Scientist: The target is the phage tail assembly protein from Ralstonia pickettii: MAKILNLDKLSSNDERELNIGGNAYPVKPMSVEDFIETTLTAERLEGEKSIAKQIQATVKLIKRSVPTIDEQTLLQLSLEQLRAVTAFVRGEDPADIVEEREAGSGN

The starting antibody Fv, numbered sequentially along its heavy (HC) and light (LC) chains, is: VH: EVQLVESGGGLVQPGGSLRLSCAASGFTEGIIEYSWVRQAPGKGLEWVATIRELLYLPYYLDSVKGRFTISRDSSKNTLYLQMNSLRAEDTAVYYCAPGGGYSGNYWGQGTLVTVSS VL: DIQMTQSPSSLSASVGDRVTITCKASQNIYNNLAWYQQKPGKAPKTLIYLASSLQTGVPSRFSGSGSGTDFTLTISSLQPEDFATYFCLQDLKTPWTFGQGTKVEIK

Modelled complex:
């Protein structure tokens, strides 16, 4: 008898989005590939002291999680905003800046 | 200047949990990483964990991986260390420090964690 | 892991003496080396970063030199307040590792 594992029932219910300048950008759940790239980035940067190189790596990692956003949009953020976006896409909720959409809003 | 204050230490049983906090005040622009460093009584210094401010990427000592979680709340300018599955060898004074050689002027005063039955 | 070996483990010296403390890395760390001072019951204090750069507020009698694997902290004229334990740290590659410390006693 065959046993079946239905991976579709294990799908994440992670529905996050970024709001920047009135635009909404969905956040993609992290795949295995995304965890690998994050780990490799951490290893490459262990001794890196350059803020510019850390920003470049940050932008690349964000775009893996938020594929609809363009690089220029991220580069126009303040450093505080970039930190908050990075934390948010990693699953941390910065309590002071996270808004939750209410069902049925819009009236 | 940067000022750092640790809190949350105490006495805990083996297998227990504690959450350390480090509140930072003053000018923190240019700090690219935050670290926890510990010192067992009468012993030297041991690096425990670092988080890179812009990358939000944590780095850990091997012996604490899977048990400790470093995080930062930028809105409160506070660094955290969640310590789970504590062991006797985790007994130490825990310091927080801004990482990076050129921004690490001030360490906090430390908070004592004692893991004992 | 990168091992850091300090010499000596302790020393006694008179006020006004020139004191040198060495730190050897098990592999090339370029200039990713810092020196710290710790007085009994107190938190460590940064003296030198990037091998040779003097931290703000640290007296000029402290200096650091070296690159690669061999590094030196020098106190050109020991003062009574320099009674402390001194540590080197490599921060090139995790785990970031300290030397075992050098205790300096004033006679």
């Amino acid at each position: 008898m065959a046993k079946i594992l239905n991976l579709d029932k294990l799908s994440s219910n992670d529905e996050r989005e970024l709001n920047i300048g009135g635009n909404a950008y969905p956040v993609k759940p992290m795949s295995v590939e995304d965890f690998i790239e994050t780990t490799l980035t951490a290893e490459r940067l262990e001794g890196e002291k350059s803020i510019a190189k850390q920003i470049q790596a940050t932008v690349k990692l964000i775009k893996r999680s938020v594929p609809t956003i363009d690089e220029q949009t991220l580069l126009q953020l303040s450093l505080e905003q970039l930190r908050a976006v990075t934390a948010f896409v990693r699953g941390e909720d910065p309590a002071d800046i996270v808004e939750e959409r209410e069902a049925g809003s819009g009236n | 200047e940067v000022q750092l204050v640790e809190s949350g230490g105490g006495l805990v049983q083996p297998g227990g949990s504690l959450r350390l906090s480090c509140a930072a005040s003053g000018f923190t622009e240019g700090i690219i990483e935050y670290s926890w460093v510990r010192q067992a009584p009468g012993k030297g210094l041991e690096w425990v964990a670092t988080i890179r401010e812009l990358l939000y990427l944590p780095y850990y000592l091997d012996s604490v991986k899977g048990r400790f979680t470093i995080s930062r709340d930028s809105s409160k300018n506070t660094l955290y260390l969640q310590m789970n599955s504590l062991r006797a060898e985790d007994t130490a004074v825990y310091y927080c420090a801004p990482g990076g050689g050129y921004s690490g002027n001030y360490w906090g005063q430390g908070t004592l964690v004692t893991v004992s039955s | 892991d990168i091992q850091m070996t300090q010499s000596p483990s302790s020393l006694s010296a008179s006020v006004g003496d020139r004191v040198t403390i060495t730190c050897k890395a098990s592999q090339n760390i370029y200039n990713n080396l810092a020196w710290y001072q710790q007085k009994p019951g107190k938190a460590p204090k940064t003296l030198i970063y990037l091998a040779s750069s003097l931290q703000t507020g640290v007296p000029s009698r402290f200096s650091g030199s070296g690159s690669g694997t061999d590094f030196t902290l020098t106190i050109s004229s020991l003062q009574p307040e320099d009674f402390a334990t001194y540590f080197c740290l490599q921060d090139l590659k995790t785990p970031w590792t300290f030397g075992q410390g050098t205790k300096v006693e004033i006679k």

Colleague: Every structure and binding outcome here comes from computed predictions, not measurements.

Scientist: Do HC Leu54 to Val, Leu55 to Asn and Leu57 to Arg make the association less stable?

Colleague: Yes, far less stable, by prediction. These CDR-H2 leucines rest against target Ile55, Leu45 and Ala42, respectively. The variant has no reliable pose, perhaps because smaller or polar side chains cover that greasy surface poorly.

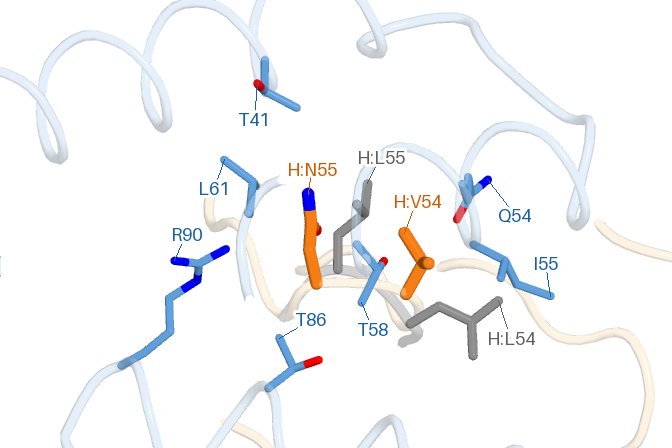
HC Leu54 to Val and Leu55 to Asn are overlaid on the earlier pose near target Ile55 and Thr58, with old side chains gray, new ones orange and target residues blue. In every panel, a dashed line is a polar contact in that particular model; the text goes by what most predictions agree on, which may be fewer bonds.

Scientist: Are HC Tyr56 to Asn and LC Lys93 to Tyr harmful or helpful to the complex?

Colleague: Harmful, the predictions say. HC Tyr56 lies against target Ala87 and Glu92, while LC Lys93 only grazes target Glu46. Losing the ring may be the cost, but the variant's placement is uncertain.

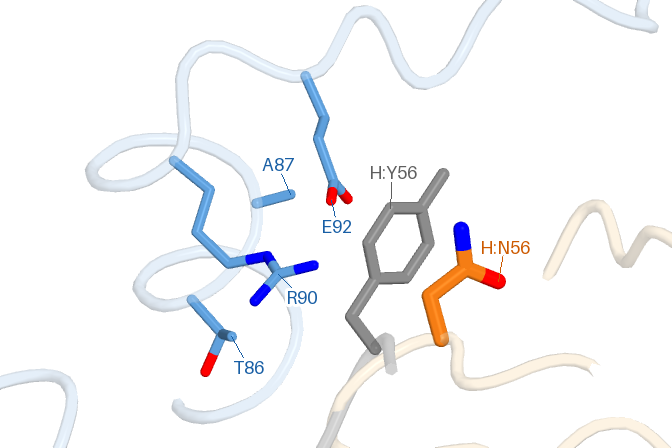
HC Tyr56 to Asn is shown near target Ala87 and Glu92.

Scientist: With LC Tyr30 to Asn and Trp96 to Tyr, does the binder hold on more tightly?

Colleague: Seemingly not; its predicted grip stays similar, so the starting design remains the incumbent. LC Tyr96 gains a hydrogen bond to target Lys49, but LC Asp91 loses its salt bridge there, possibly an even trade. LC position 30 makes no lasting contact either way.

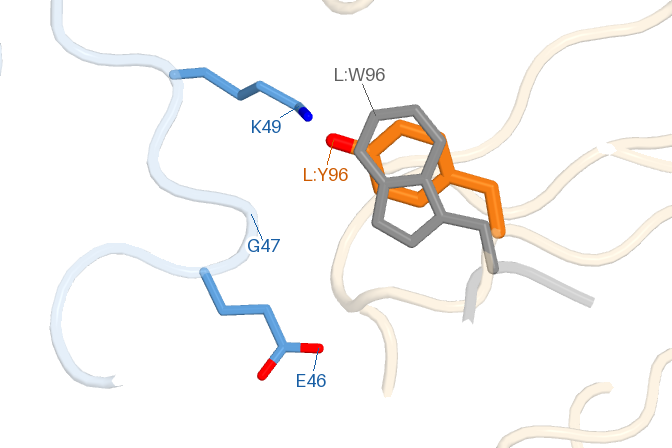
LC Trp96 to Tyr is shown near target Glu46 and Lys49.

Scientist: Should HC Ile32 to Phe with LC Tyr30 to Asn bind worse than the incumbent?

Colleague: No, it is predicted to bind better, and both replacements are kept. In CDR-H1, Ile32 meets target Ile51, whereas the larger Phe also reaches target Leu79 and Arg83. LC Asn30 still has no steady contact, so the ring is the likelier contributor, though it is not tested alone.

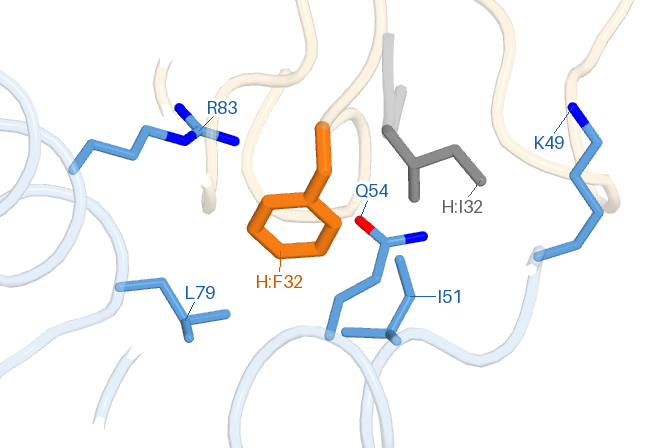
HC Ile32 to Phe is shown near target Ile51, Leu79 and Arg83.

Scientist: How would HC Glu29 to Ser, Phe32 to Ile and Arg52 to Asn change engagement with the target?

Colleague: They weaken predicted engagement. HC Ser29 loses the packing on target Leu79, and HC Ile32 retreats to target Ile51 alone. HC Asn52 trades arginine's hydrogen bonds to the backbone of target Leu45 and Glu46 for one to Gln54. The lost packing is a plausible cause.

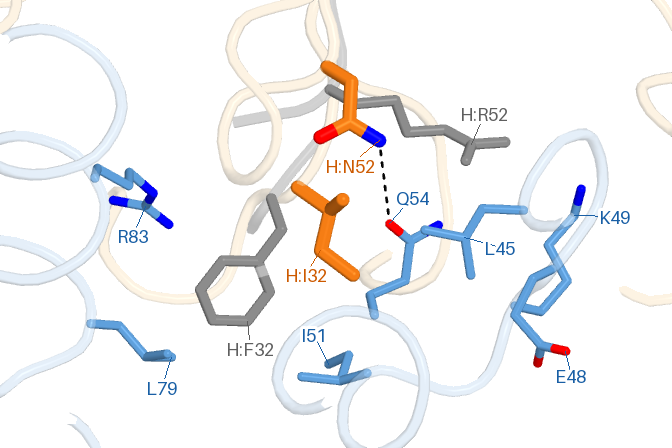
HC Arg52 to Asn and Phe32 to Ile are shown near target Leu45, Ile51 and Gln54.

Scientist: Do HC Ile31 to Glu, Glu33 to Asp and Gly101 to Tyr destabilize the association?

Colleague: No, computed stability is about the same, and the incumbent stays. HC position 31 bonds to target Arg83 through its backbone, which Glu preserves. HC position 33 remains marginal, and HC Tyr101 adds packing on target Lys49 without evident net benefit.

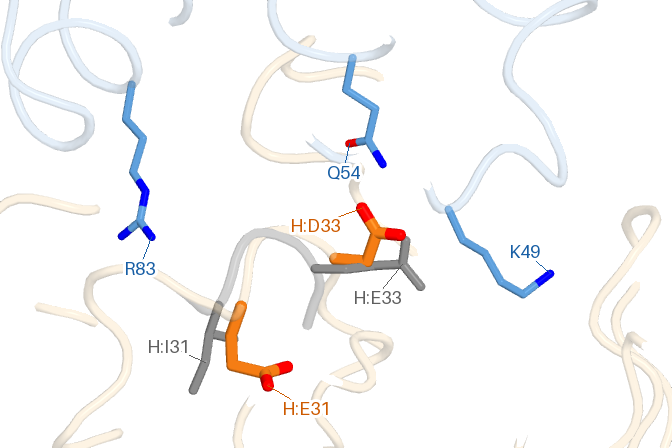
HC Ile31 to Glu and Glu33 to Asp are shown near target Lys49, Gln54 and Arg83.

Scientist: Are HC Arg52 to Tyr, Tyr56 to Ile and Gly100 to Phe harmful or helpful?

Colleague: Very harmful in the prediction. They remove the arginine that bonds to the target backbone and the ring on target Ala87, and add bulk at a CDR-H3 position without steady contact. No trustworthy pose emerges to separate these effects.

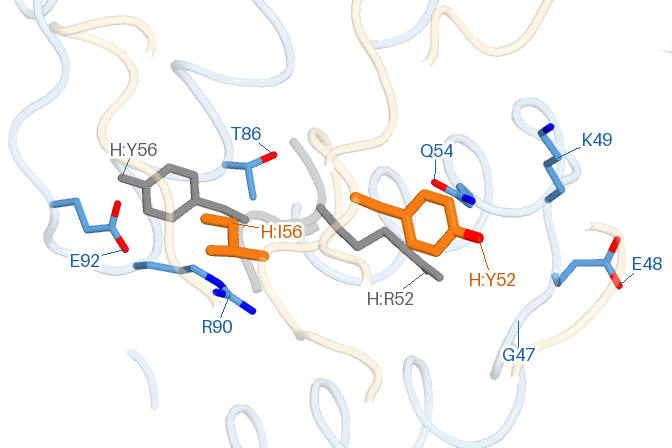
HC Arg52 to Tyr and Tyr56 to Ile are shown near target Lys49, Gln54 and Glu92.

Scientist: Does the variant with HC Thr28 to Ser and Arg52 to Gly grip more tightly?

Colleague: Seemingly not; its modelled grip loosens greatly, and its pose is unresolved. HC Thr28 bonds to target Arg83 through backbone that Ser also has. I suspect HC Gly52 more, since it has no side chain to replace arginine's hydrogen bonds.

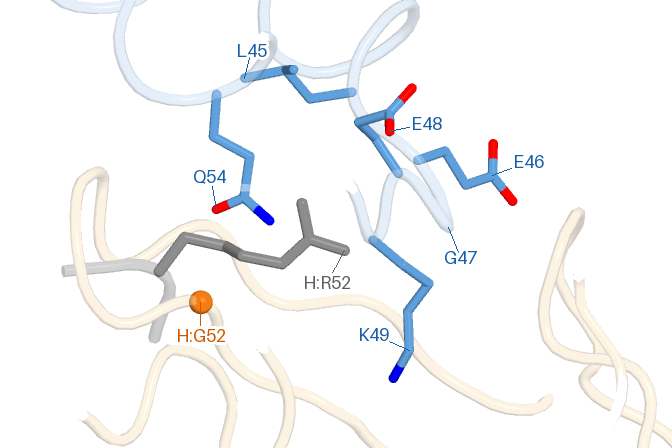
HC Arg52 to Gly is shown near target Leu45, Glu46 and Gln54.

Scientist: Would HC Leu55 to Lys with Tyr59 to Thr bind worse than the incumbent?

Colleague: Yes, it is expected to bind far worse. HC Leu55 sits against target Leu45, while HC Tyr59 only brushes target Ala42 and Glu46. Lysine may put a charge on a nonpolar patch near target Arg90, though no dependable pose confirms that.

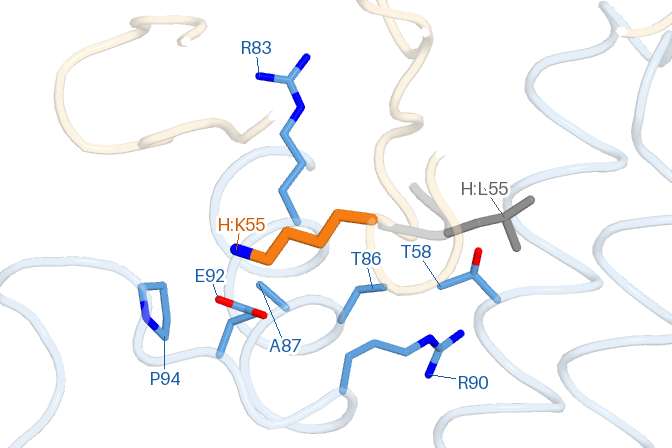
HC Leu55 to Lys is overlaid on the earlier pose near target Thr58 and Arg90.

Scientist: What do HC Arg52 to Asp and LC Leu92 to Ile do to engagement?

Colleague: They weaken it sharply in the model, leaving the pose uncertain. Asp cannot donate arginine's hydrogen bonds and may be repelled by target Glu46 and Glu48. LC Leu92 only skims target Glu46 and Gly47, but its replacement could matter too.

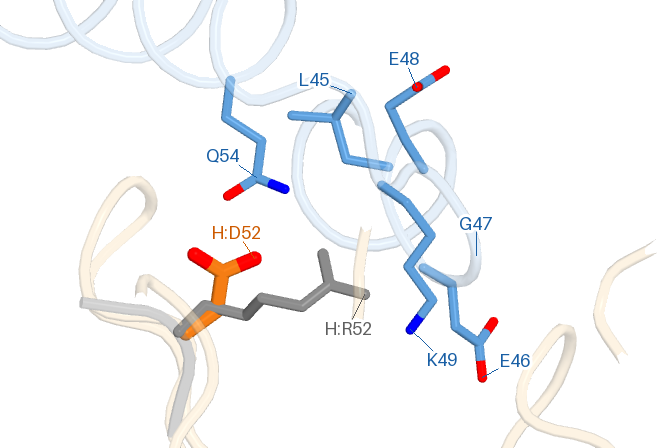
HC Arg52 to Asp is overlaid on the earlier pose near target Glu46 and Glu48.

Scientist: Do HC Arg52 to Asn, HC Glu53 to Val and LC Leu92 to Met make the association less stable?

Colleague: No, predicted association becomes more stable, and all three enter the incumbent. HC Asn52 again bonds to target Gln54. HC Val53 gives up the salt bridge to target Arg83 but still leans on it. LC Met92 settles against target Gly47 with a backbone-to-backbone hydrogen bond, and HC Phe32 shifts from target Leu79 and Arg83 toward Lys49 and Gln54. Asn52 also appears in an earlier, weaker variant, so the credit goes to the combination.

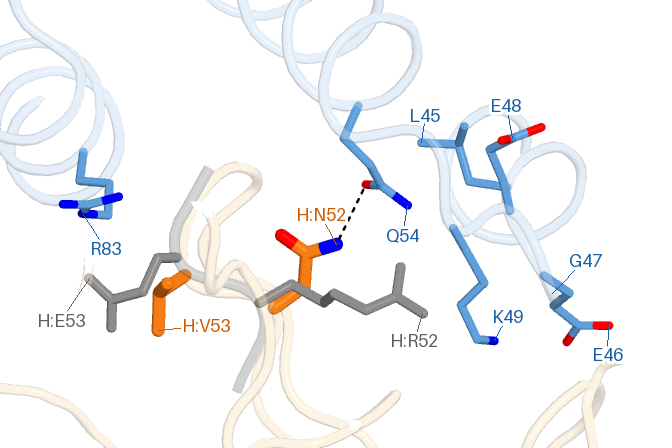
HC Arg52 to Asn and Glu53 to Val are shown near target Gln54 and Arg83.

Scientist: Are HC Phe32 to Asn and LC Met92 to Tyr harmful or helpful?

Colleague: They are predicted to be very harmful. HC Asn32 bonds to target Arg83 but surrenders the ring's packing on target Lys49, Ile51 and Gln54. LC Tyr92 loses the backbone bond to target Gly47, and LC Asn32 lets go of target Gly47 and Lys49. New contacts elsewhere apparently cannot compensate.

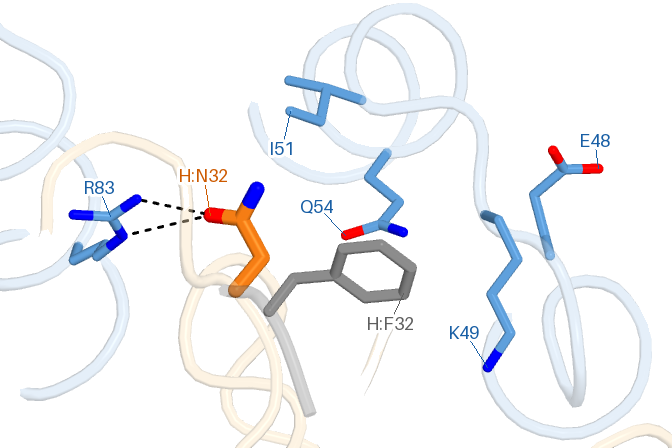
HC Phe32 to Asn is shown near target Ile51, Gln54 and Arg83.

Scientist: Do HC Glu29 to Arg and Tyr59 to Trp tighten the hold?

Colleague: Seemingly not; the predicted hold is much looser, with no credible pose. HC Glu29 rests on target Leu79 near Arg83, where a positive charge might be repelled. HC Tyr59 hardly meets target Ala42, and the bulkier Trp may not fit.

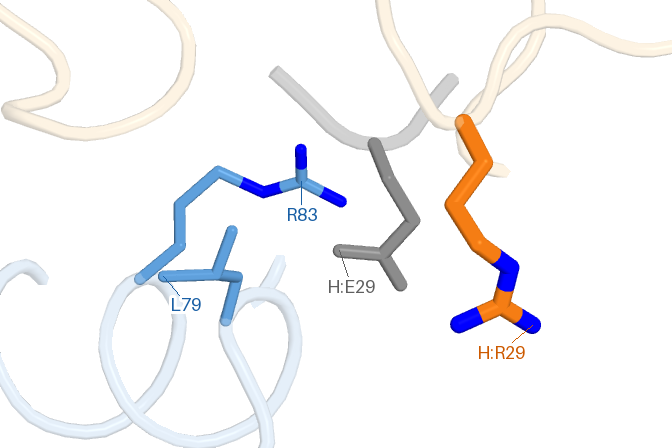
HC Glu29 to Arg is shown near target Leu79 and Arg83.

Scientist: Should HC Leu55 to Thr with Tyr56 to Ile bind worse than the incumbent?

Colleague: Yes, far worse, as modelled. HC Thr55 makes a backbone bond to target Arg90 but loses leucine's packing on target Leu45 and Thr58. HC Ile56 keeps tyrosine's contacts with target Ala87 and Arg90, while HC Phe32 and Val53 both lose packing. Shortening the leucine may unseat the loop.

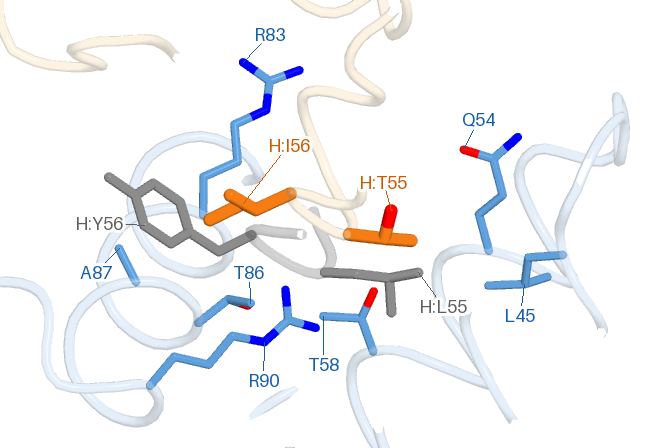
HC Leu55 to Thr and Tyr56 to Ile are shown near target Leu45, Thr58 and Ala87.

Scientist: How would HC Ser103 to Pro and LC Trp96 to Tyr change engagement?

Colleague: They strengthen predicted engagement, and both join the incumbent. Neither position contacts the target steadily, before or after. HC Leu54 gains packing on target Thr58, while LC Met92 loses its packing on target Gly47. Proline might stiffen CDR-H3, but the contacts do not explain the gain.

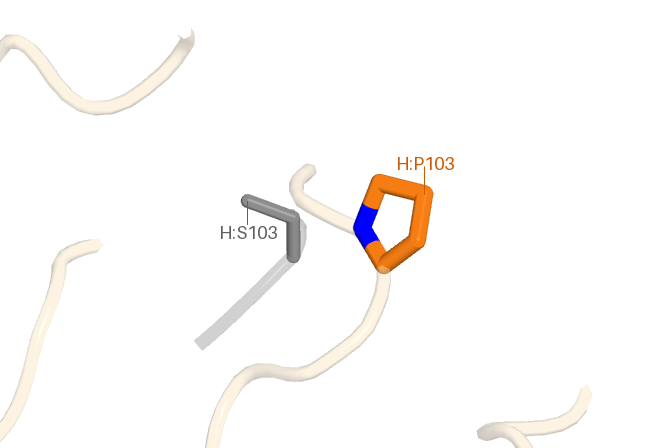
HC Ser103 to Pro is shown with no target residue close enough to draw.

Scientist: Do HC Val53 to Gln and LC Met92 to Ile destabilize the association?

Colleague: Yes, it is predicted to be much less stable. HC Gln53 still lies on target Arg83, and LC Ile92 keeps the backbone bond to target Gly47. The losses are indirect: HC Thr28 releases target Arg83, and LC Asn32 releases target Gly47 and Lys49. Small shifts in the loops may be responsible.

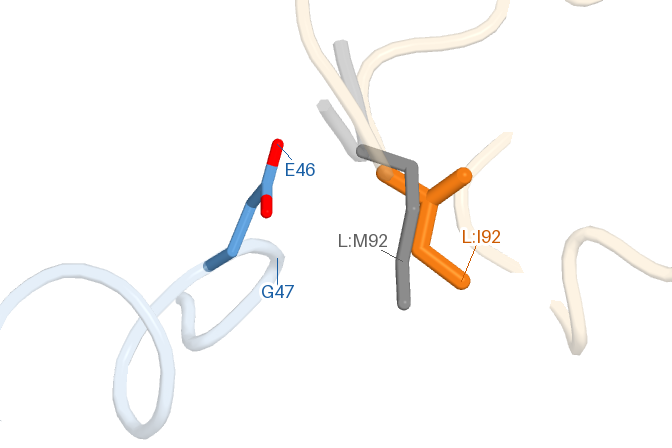
LC Met92 to Ile is shown near target Glu46 and Gly47.

Scientist: Are HC Asn52 to Gln and LC Met92 to Tyr harmful or helpful?

Colleague: Very harmful, by prediction. The longer HC Gln52 loses the hydrogen bond to target Gln54, and LC Tyr92 again loses the one to target Gly47. HC Phe32 also slips off target Lys49 and Gln54, suggesting that side-chain size matters here.

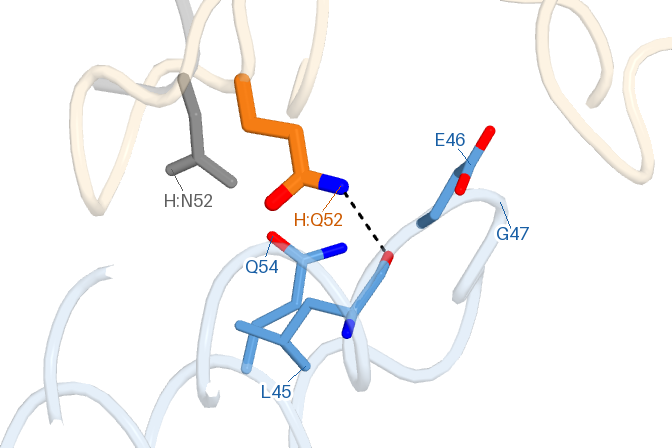
HC Asn52 to Gln is shown near target Leu45 and Gln54.

Scientist: Which design is best overall?

Colleague: The incumbent, with HC Phe32, Asn52, Val53 and Pro103 and LC Asn30, Met92 and Tyr96. It has a confidently modelled interface and is predicted to bind far better than the starting design: VH: EVQLVESGGGLVQPGGSLRLSCAASGFTEGIFEYSWVRQAPGKGLEWVATINVLLYLPYYLDSVKGRFTISRDSSKNTLYLQMNSLRAEDTAVYYCAPGGGYPGNYWGQGTLVTVSS VL: DIQMTQSPSSLSASVGDRVTITCKASQNINNNLAWYQQKPGKAPKTLIYLASSLQTGVPSRFSGSGSGTDFTLTISSLQPEDFATYFCLQDMKTPYTFGQGTKVEIK

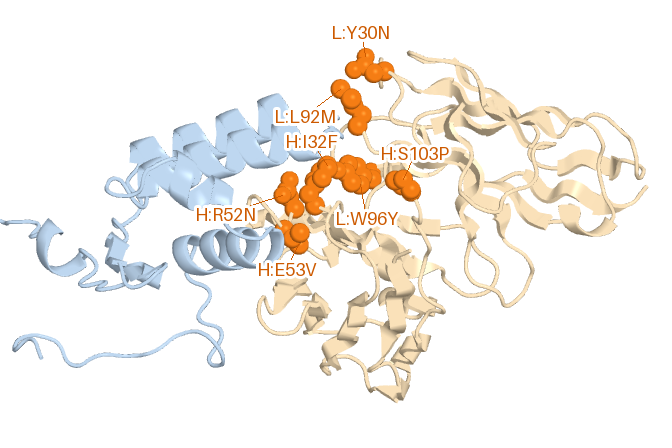
The final complex has the target pale blue, the binder pale orange and side chains that differ from the start as orange spheres.

Scientist: What does this target want from a binder?

Colleague: The predictions favor nonpolar coverage of its helices: an aromatic ring at HC 32 against target Ile51, leucines at HC 54, 55 and 57 over target Thr58, Leu45 and Thr38, and Tyr at HC 56 on target Ala87. They favor a short amide at HC 52 bonding to target Gln54, together with Val at HC 53 and Met at LC 92 beside target Gly47. CDR-H1 backbone holds target Arg83, while LC Asn32 and Asp91 offer polar and acidic partners to target Lys49. HC Pro103 with LC Tyr96 is also favored, without direct contact.

They disfavor polar or charged residues at HC 55, losing the ring at HC 32 or 56, Arg at HC 29, Gly, Asp, Tyr or Gln at HC 52, and Ile or Tyr at LC 92. Every step combines replacements, so these single-position preferences remain inferences.